Recognition of a PemK-like protein by a helical minibinder

A surface of strands and loops, with charged side chains scattered among nonpolar ones, poses a mixed chemical problem: a partner must fit its shape while compensating for the water stripped from polar groups. Here the surface belonged to a PemK-like protein from the Terrabacteria group, and the partner was a 72-residue minibinder.

Target sequence: MHEPEVYDVWLMRVEFPDHPGVGKIRPVIVTRVEGDRVSGIVVKVTSVTTWNGPGDVPLLDWRQEGLYKPSVARCSQRFWFGDGDLLKYFGRLSLRDANDLDAGLDATGDIPPHRQSRP

Starting binder sequence: MEEILRKLSNEQFSSFIDLLEQYKRNGTIDVREAMRIIRSVARSNGLSDSEMERYYRDMMEIVENQGGLFDD

In silico complex, binder last:
């Protein structure tokens, strides 16, 4: 299995904070990898492209990045991932999308990532 | 349950996305296409009949419970 790297696009089960143990499978982007090489932080990717918040980053090269429709990285919604949480590698951000992601992360800087619960 | 998703090639995953969108739109799916995906995974991974059945049930549970990969 490909080890996670920053700017990777992956499929992941993400749990909603108000429904512990209930999650949806969705694309995410790796923003940090811990020293164990199997855990880190991701941001949510969404196809709801009508938001214009400061942490919403349109992914201009979504086709080449392995996504199947126009997508936005929502830098305000961050999640820890652990070993086994990343399900399928889609690709890696283009340089321009990675630069835009970094700006979006800077704009939303102090938001703590959510932890996943496991049953 | 999510193991089936790890086993899909990119082409098989695109077909799986089509099933999710079909289910979201219609409340039903093309079962023949679902079985084609499972048989292809079984050939690539040497699955027994019982493993194929488990993967099919897991895939259908994901399809039925998932509101769409990007749906928030």
């Amino acid at each position: 299995m490909h080890e996670p790297e920053v700017y990777d696009v992956w499929l992941m089960r993400v749990e909603f904070p108000d429904h512990p143990g209930v999650g949806k499978i969705r694309p995410v982007i790796v923003t940090r990898v811990e020293g164990d090489r199997v855990s880190g932080i991701v941001v949510k990717v969404t196809s709801v492209t009508t938001w214009n918040g400061p942490g919403d980053v349109p992914l201009l090269d979504w086709r080449q990045e392995g996504l199947y429709k126009p997508s936005v990285a929502r830098c305000s919604q961050r999640f820890w991932f652990g070993d086994g949480d990343l399900l399928k590698y889609f690709g890696r951000l283009s340089l321009r999308d990675a630069n835009d992601l970094d700006a979006g992360l800077d704009a939303t800087g102090d938001i703590p990532p959510h932890r996943q619960s496991r049953p | 349950m999510e193991e089936i998703l790890r086993k899909l090639s990119n082409e098989q995953f695109s077909s799986f996305i089509d099933l999710l969108e079909q289910y979201k739109r219609n409340g039903t799916i093309d079962v023949r296409e679902a079985m084609r995906i499972i048989r292809s995974v079984a050939r690539s991974n040497g699955l027994s009949d019982s493993e194929m059945e488990r993967y099919y049930r897991d895939m259908m549970e994901i399809v039925e419970n998932q509101g769409g990969l990007f749906d928030d």

All structures and changes in binding were computed, and none was measured. Each candidate was made by mutating the binder in the best design so far and was compared with that design.

1. The first candidate carried methionine in place of Ile17, in helix 2, and aspartate in place of Leu69, in helix 4. The starting design could not be placed reliably on the target, so neither original residue had assignable contacts. In this variant, predicted recognition of the target was poorer. Its placement was also uncertain, leaving no structural explanation.

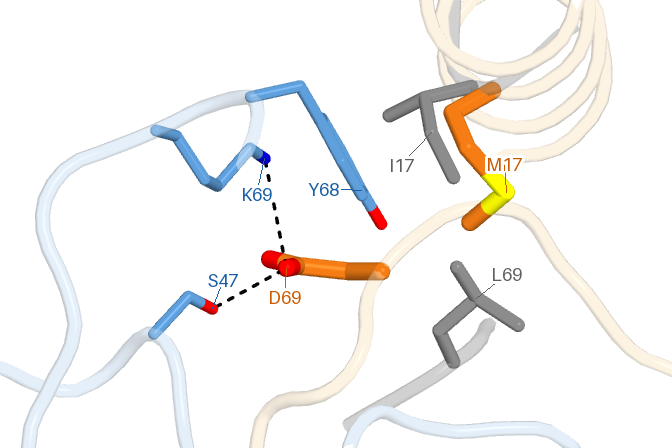
Aspartate in place of Leu69 and methionine in place of Ile17, with the designs overlaid, old side chains gray, new ones orange, and target Ser47, Tyr68 and Lys69 blue. In every panel, a dashed line is a polar contact in that particular model; the text counts only contacts that most of the models share.

2. Histidine in place of Arg6, in helix 1, was paired with asparagine in place of the terminal Asp72. Neither original residue had a defined partner. The change hurt predicted binding. No dependable arrangement emerged to show whether either lost charge mattered.

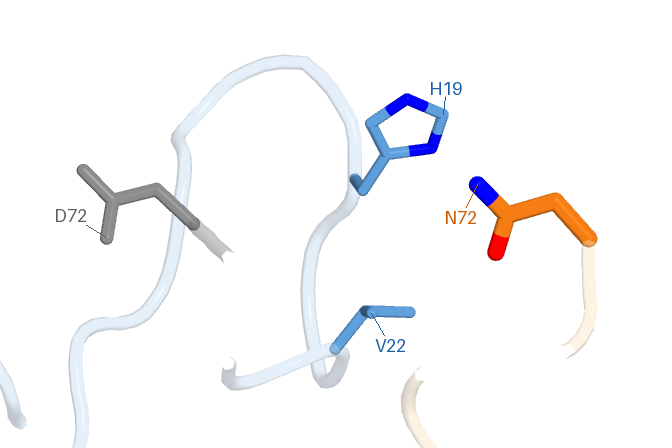
Asparagine in place of Asp72, overlaid near target His19 and Val22.

3. Aspartate in place of Glu2 shortened an acid in helix 1, while lysine in place of Phe13 exchanged a ring for a charge in helix 2. Earlier contacts were again unknown. The mutations rendered the binder less potent in predicted binding. The complex remained undefined, and the starting design was kept.

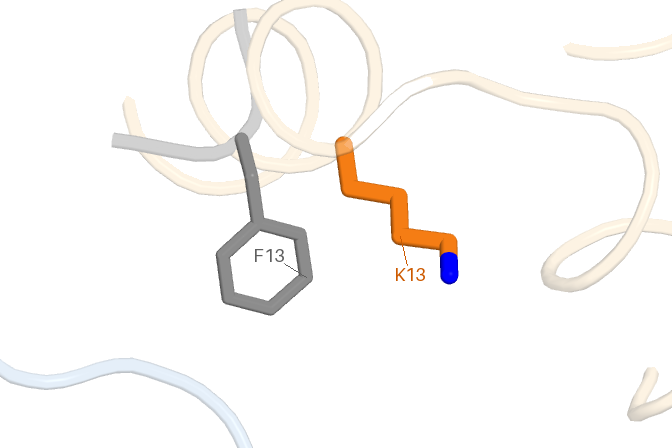
Lysine in place of Phe13, overlaid, with no target residue near enough to draw.

4. Valine in place of Ile4, in helix 1, accompanied histidine in place of Gly68, in helix 4, both positions without established contacts. Predicted recognition was far better, and this became the best design so far. The model now gave a defined complex, in which His68 made a hydrogen bond involving backbone with target Lys24 and Val4 had no persistent contact. Replacing a flexible glycine may have steadied the end of helix 4, although the two mutations were not separated.

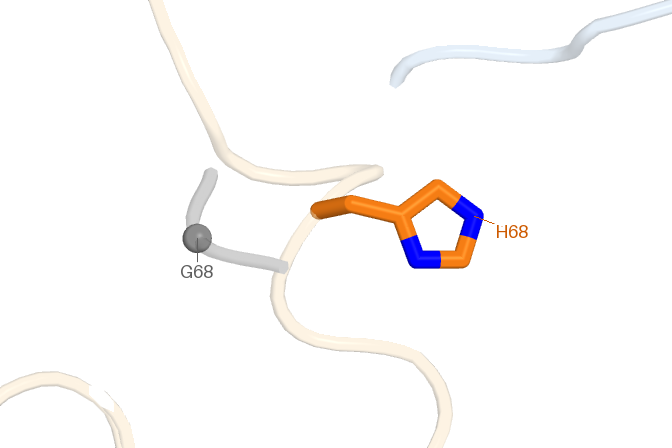
Histidine in place of Gly68, overlaid, with no target residue within drawing range.

5. Two loop positions changed, with glutamine in place of both Leu8 and Asp72. Leu8 had made a backbone hydrogen bond with target Lys88. Asp72 had formed a salt bridge with target Arg26, hydrogen-bonded to Thr46 and Ser47, and rested against Thr46 and Val48. The change hurt predicted binding severely, and the binder lost its defined placement. A neutral amide cannot reproduce a salt bridge, which may explain part of the loss.

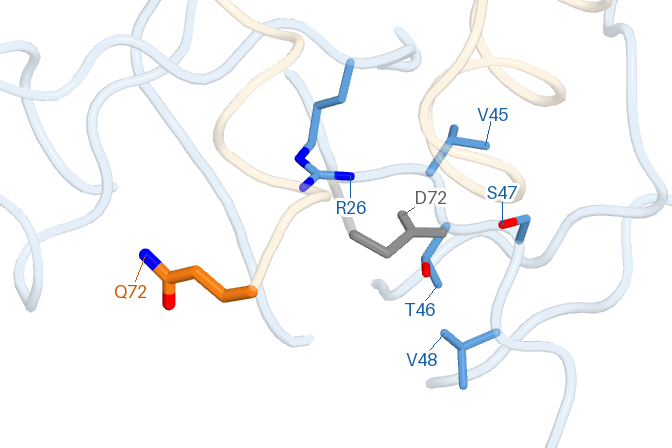
Glutamine in place of Asp72, overlaid beside target Arg26, Val45, Thr46, Ser47 and Val48.

6. Leucine in place of Phe13 was combined with glutamate in place of Asp72. The ring had nestled among target Leu11, Tyr68, Lys88 and Phe90, while the aspartate engaged target Arg26, Thr46 and Ser47. The pair rendered the binder far less potent in the prediction. No new contacts could be trusted. Leucine may have underfilled the ring's site, or glutamate's extra methylene may have misplaced a conserved charge.

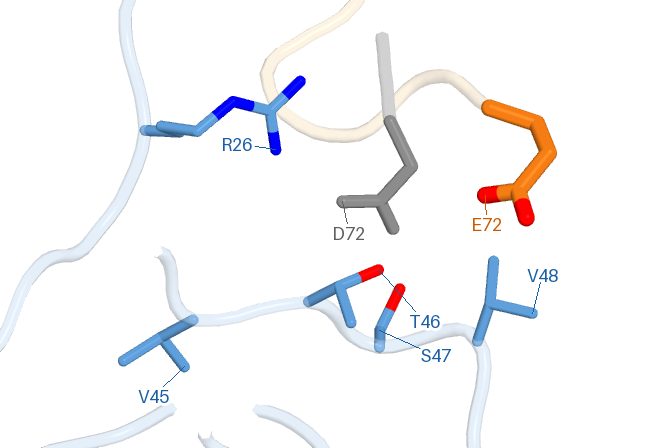
Glutamate in place of Asp72, overlaid beside target Arg26, Val45, Thr46, Ser47 and Val48.

7. This candidate had glutamine in place of Glu2, which had formed a salt bridge with target Arg13, and valine in place of Ser14, which had grazed target Tyr68 from helix 2. Modelled recognition was far poorer. The complex became uncertain, so contacts could not settle the cause. One possibility was that valine, whose branching is unfavorable in helices, disturbed helix 2.

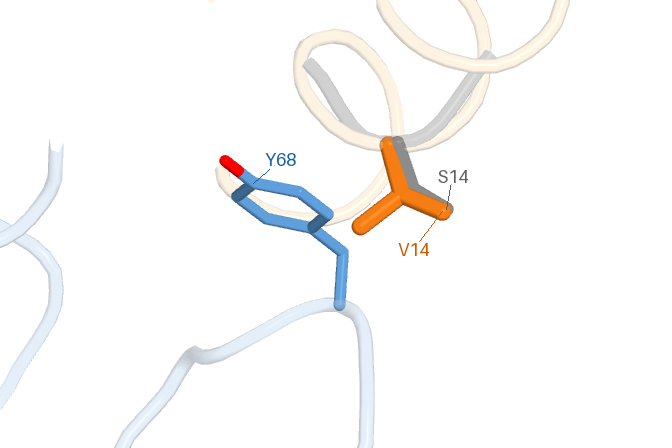
Valine in place of Ser14, overlaid next to target Tyr68.

8. Glycine in place of Ser9 came with glutamine in place of Phe70. The loop serine had only brushed target Lys88, whereas the ring in helix 4 had lain against target Ile25. The change greatly hurt computed binding, leaving no reliable binding geometry. A looser loop and the loss of a nonpolar contact were both plausible costs.

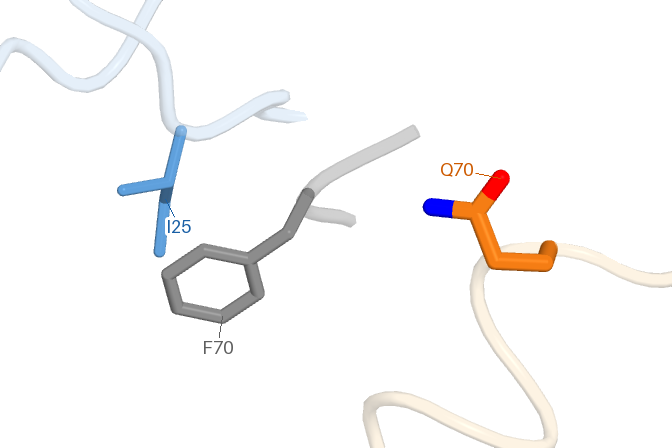
Glutamine in place of Phe70, overlaid next to target Ile25.

9. Valine in place of Arg6 was joined by glutamate in place of Leu69. Arg6 had touched target Leu87 and hydrogen-bonded to its backbone. Leu69 had met target Ile25 through both packing and a hydrogen bond between main chains. The mutations were predicted to render the binder far less potent, and its position became unclear. Valine lacks arginine's reach and side-chain donors, and a carboxylate probably suited Ile25 poorly.

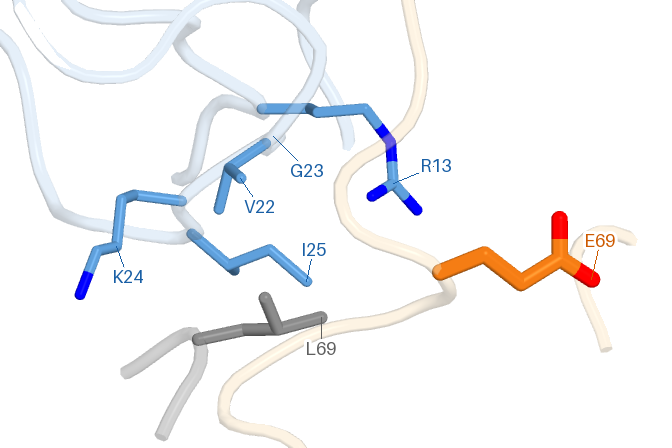
Glutamate in place of Leu69, overlaid near target Arg13, Val22, Gly23, Lys24 and Ile25.

10. Aspartate in place of Glu21, in helix 2, accompanied tryptophan in place of Asp71, in the tail. Glu21 had formed a salt bridge with target Lys69, and Asp71 a backbone hydrogen bond with target Arg26. Predicted recognition was poorer. Asp21, apparently too short, made no lasting contact. Trp71 spread over target Pro27, Thr46, Ser47, Tyr68 and Lys69 and hydrogen-bonded to Tyr68 and the Ile25 backbone, while binder Arg6 gained bonds to the backbone of target Gly84 and Leu86. These additions seemingly did not repay the lost salt bridge or tail charge.

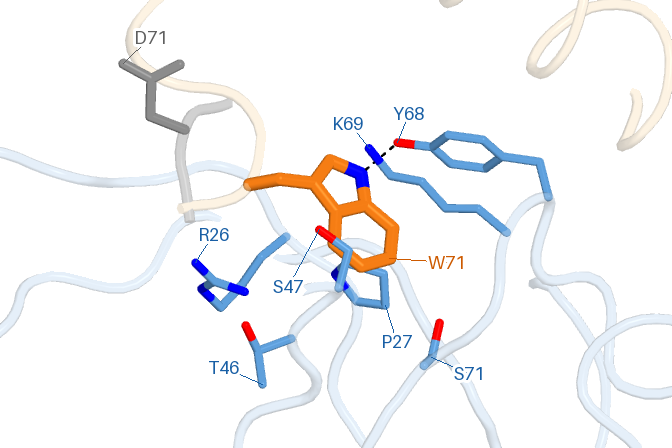
Tryptophan in place of Asp71, among target Arg26, Pro27, Thr46, Ser47, Tyr68 and Lys69.

11. Methionine was put in place of both Leu8, which had a backbone hydrogen bond with target Lys88, and Ile17, which leaned on target Tyr68. The change helped predicted binding, and both mutations were carried forward. The methionines kept those contacts, and the differences lay elsewhere. Binder Leu5 gained a backbone hydrogen bond with target Lys88, and Asp71 gained contacts with target Lys24 and Ile25. Binder Asn10 lost its bond to target Lys88 and its packing against Phe90, and Asp72 its packing against target Thr46. Flexible side chains may have let the interface resettle.

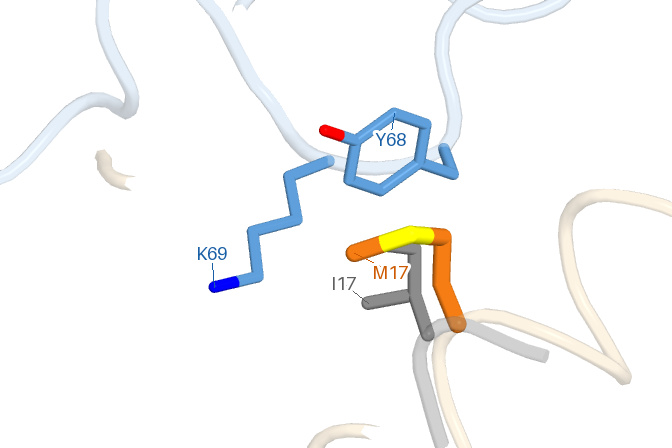
Methionine in place of Ile17, beside target Tyr68 and Lys69.

12. Methionine in place of Arg6 was paired with proline in place of Ser9. Arg6 had rested on target Met1 and Leu87, and Ser9 had scarcely reached target Lys88. The pair rendered the binder far less potent in the calculation. Met6 held no steady contact, and Pro9 remained marginal. Binder Met1 reached target Ile25 and Asn10 rearranged its bonds, but Glu21 lost its salt bridge. Removing arginine or constraining the loop may have shifted the helices.

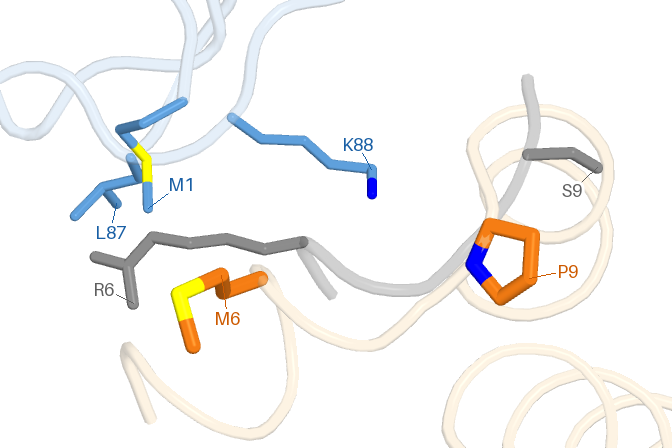
Methionine in place of Arg6 and proline in place of Ser9, near target Met1, Leu87 and Lys88.

13. Glycine in place of Glu2, the partner of target Arg13, came with tyrosine in place of Phe70, the neighbor of target Ile25. In this variant, computed recognition was far poorer, and no trustworthy complex remained. Glycine may have frayed helix 1, or the added hydroxyl may have been hard to accommodate.

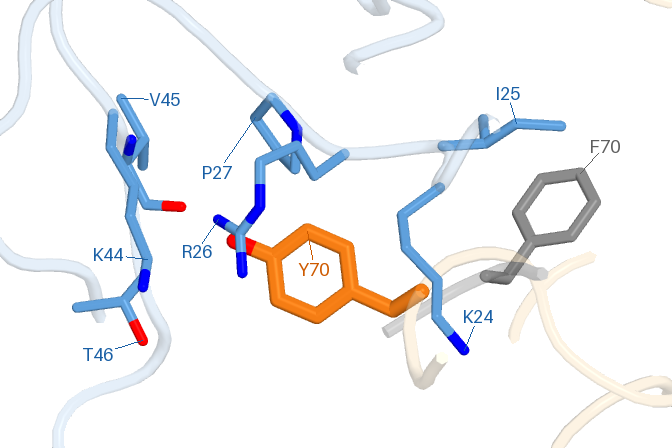
Tyrosine in place of Phe70, overlaid among target Lys24 to Pro27 and Lys44 to Thr46.

14. Lysine stood in place of both Arg6, which had touched target Met1 and Leu87, and Leu69, which had adjoined target Ile25. The change hurt modelled binding. Lys6 retained only the Leu87 contact, while binder Lys69 preserved both the packing and the main-chain bond, presumably using its methylenes to imitate leucine. Backbone hydrogen bonds from Leu5 to target Lys88 and from Asp72 to target Ser47 disappeared, suggesting a poorer fit at both ends of the binder.

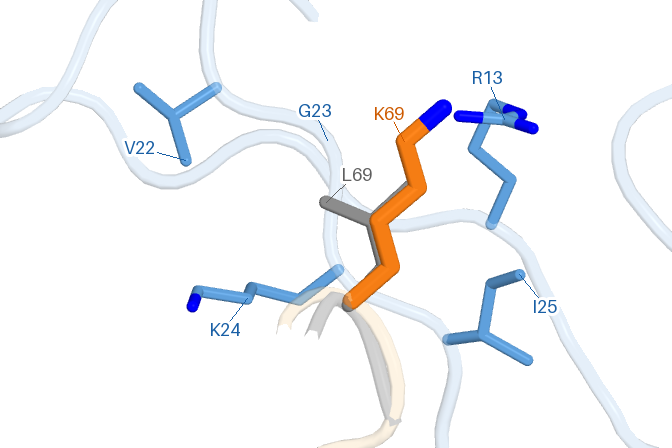
Lysine in place of Leu69, near target Arg13, Val22, Gly23, Lys24 and Ile25.

15. Leucine was introduced in place of both Arg6, beside target Met1 and Leu87, and Phe13, amid target Leu11, Tyr68, Lys88 and Phe90. The mutations rendered the binder far less potent in predicted binding, with no secure placement. Leucine at position 13 had now featured in two large losses, suggesting that hydrophobicity alone could not replace the ring, although each case involved another mutation.

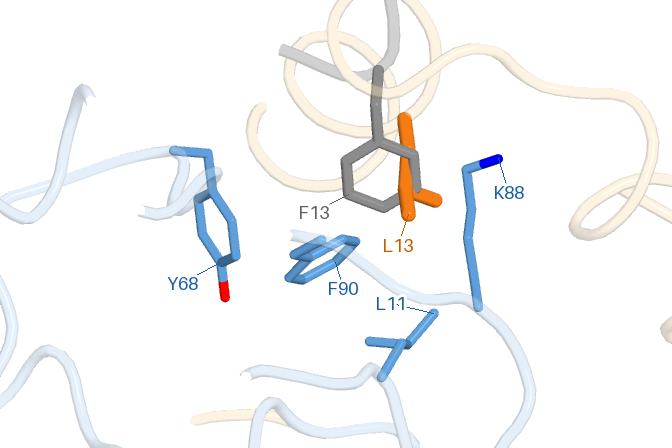
Leucine in place of Phe13, among target Leu11, Tyr68, Lys88 and Phe90.

16. Glutamine in place of Glu21, which had paired with target Lys69, accompanied phenylalanine in place of Leu69, which had lain along target Ile25. Predicted recognition was far poorer. Gln21 found no stable partner, and Phe69 kept the main-chain bond but ceased to pack against Ile25. Binder Leu5 and Asp72 also lost backbone hydrogen bonds. Both the missing charge and an ill-fitting ring could have contributed.

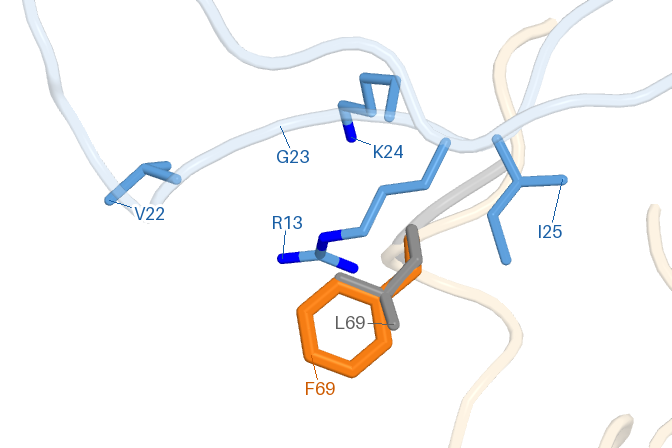
Phenylalanine in place of Leu69, near target Arg13, Val22, Gly23, Lys24 and Ile25.

17. Helix 1 received arginine in place of Leu5 and glutamine in place of Arg6. Leu5 had made a backbone hydrogen bond with target Lys88, and Arg6 had contacted target Met1 and Leu87. The change sharply hurt predicted binding, and the interface could no longer be assigned. Moving the positive charge by one position may have brought it too near target Lys88.

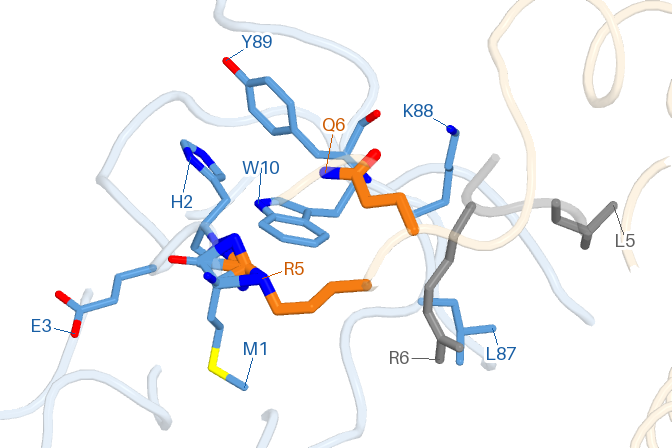
Arginine in place of Leu5 and glutamine in place of Arg6, near target residues including Met1, Leu87, Lys88 and Tyr89.

18. Phenylalanine was put in place of both Glu2, salt-bridged to target Arg13, and Leu5, linked to target Lys88 by a backbone hydrogen bond. The pair rendered the binder more potent in predicted binding and was retained. Phe2 settled against target Ile25 and Leu87, and Phe5 against target Leu11 and Lys88. Arg6 gained a bond to the backbone of target Leu86, and Asn10 recovered its bond to target Lys88 and its packing against Phe90. Added nonpolar burial plausibly outweighed losing the Glu2 salt bridge and the contacts of Asp71 with target Lys24, Ile25 and Arg26.

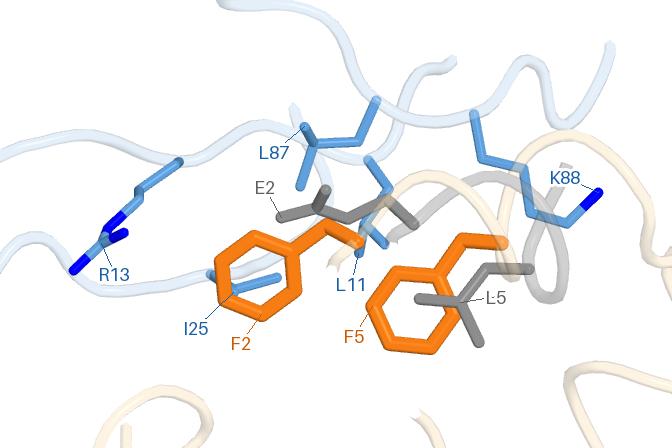
Phenylalanine in place of Glu2 and Leu5, among target Leu11, Arg13, Ile25, Leu87 and Lys88.

Candidate 18 was the best overall, with a confidently modelled interface and far better predicted binding than the start. It combined valine in place of Ile4, histidine in place of Gly68, methionine in place of Leu8 and Ile17, and phenylalanine in place of Glu2 and Leu5.

Final binder sequence: MFEVFRKMSNEQFSSFMDLLEQYKRNGTIDVREAMRIIRSVARSNGLSDSEMERYYRDMMEIVENQGHLFDD

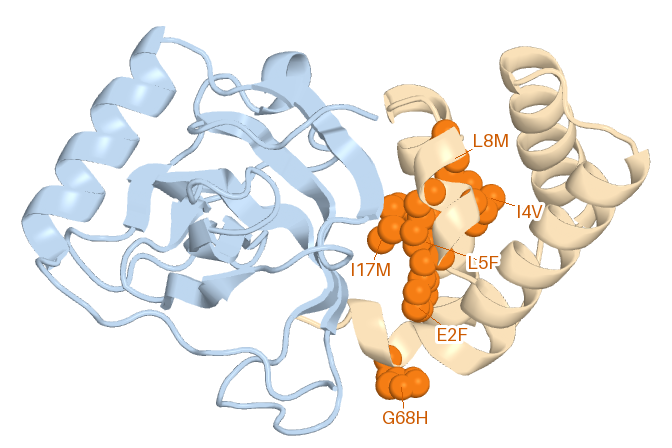
The whole final complex, with the target pale blue, the binder pale orange, and side chains that differ from the start as orange spheres.

Because mutations always came in pairs, preferences at single positions remained inferences. The predictions favored aromatic rings at binder positions 2, 5 and 13, covering target Leu11, Ile25, Tyr68, Leu87, Lys88 and Phe90. Around these they favored methionines at 8 and 17, and arginine at 6, able both to pack and to donate hydrogen bonds to the target backbone. Binder Asn10 supplied further hydrogen bonds but was never varied. In helix 4, the preferred arrangement set His68, Leu69 and Phe70 along target Lys24 and Ile25. Two acids completed the interface, a long Glu21 for target Lys69 and a short Asp72 for target Arg26, Thr46 and Ser47.

The predictions disfavored neutralizing or resizing those two acids, replacing Arg6 or Phe13, putting a charge or a ring at 69, making 70 more polar, and placing glycine or proline at 9. They favored side chains matched to their partners in length, shape and charge over those that merely added contacts.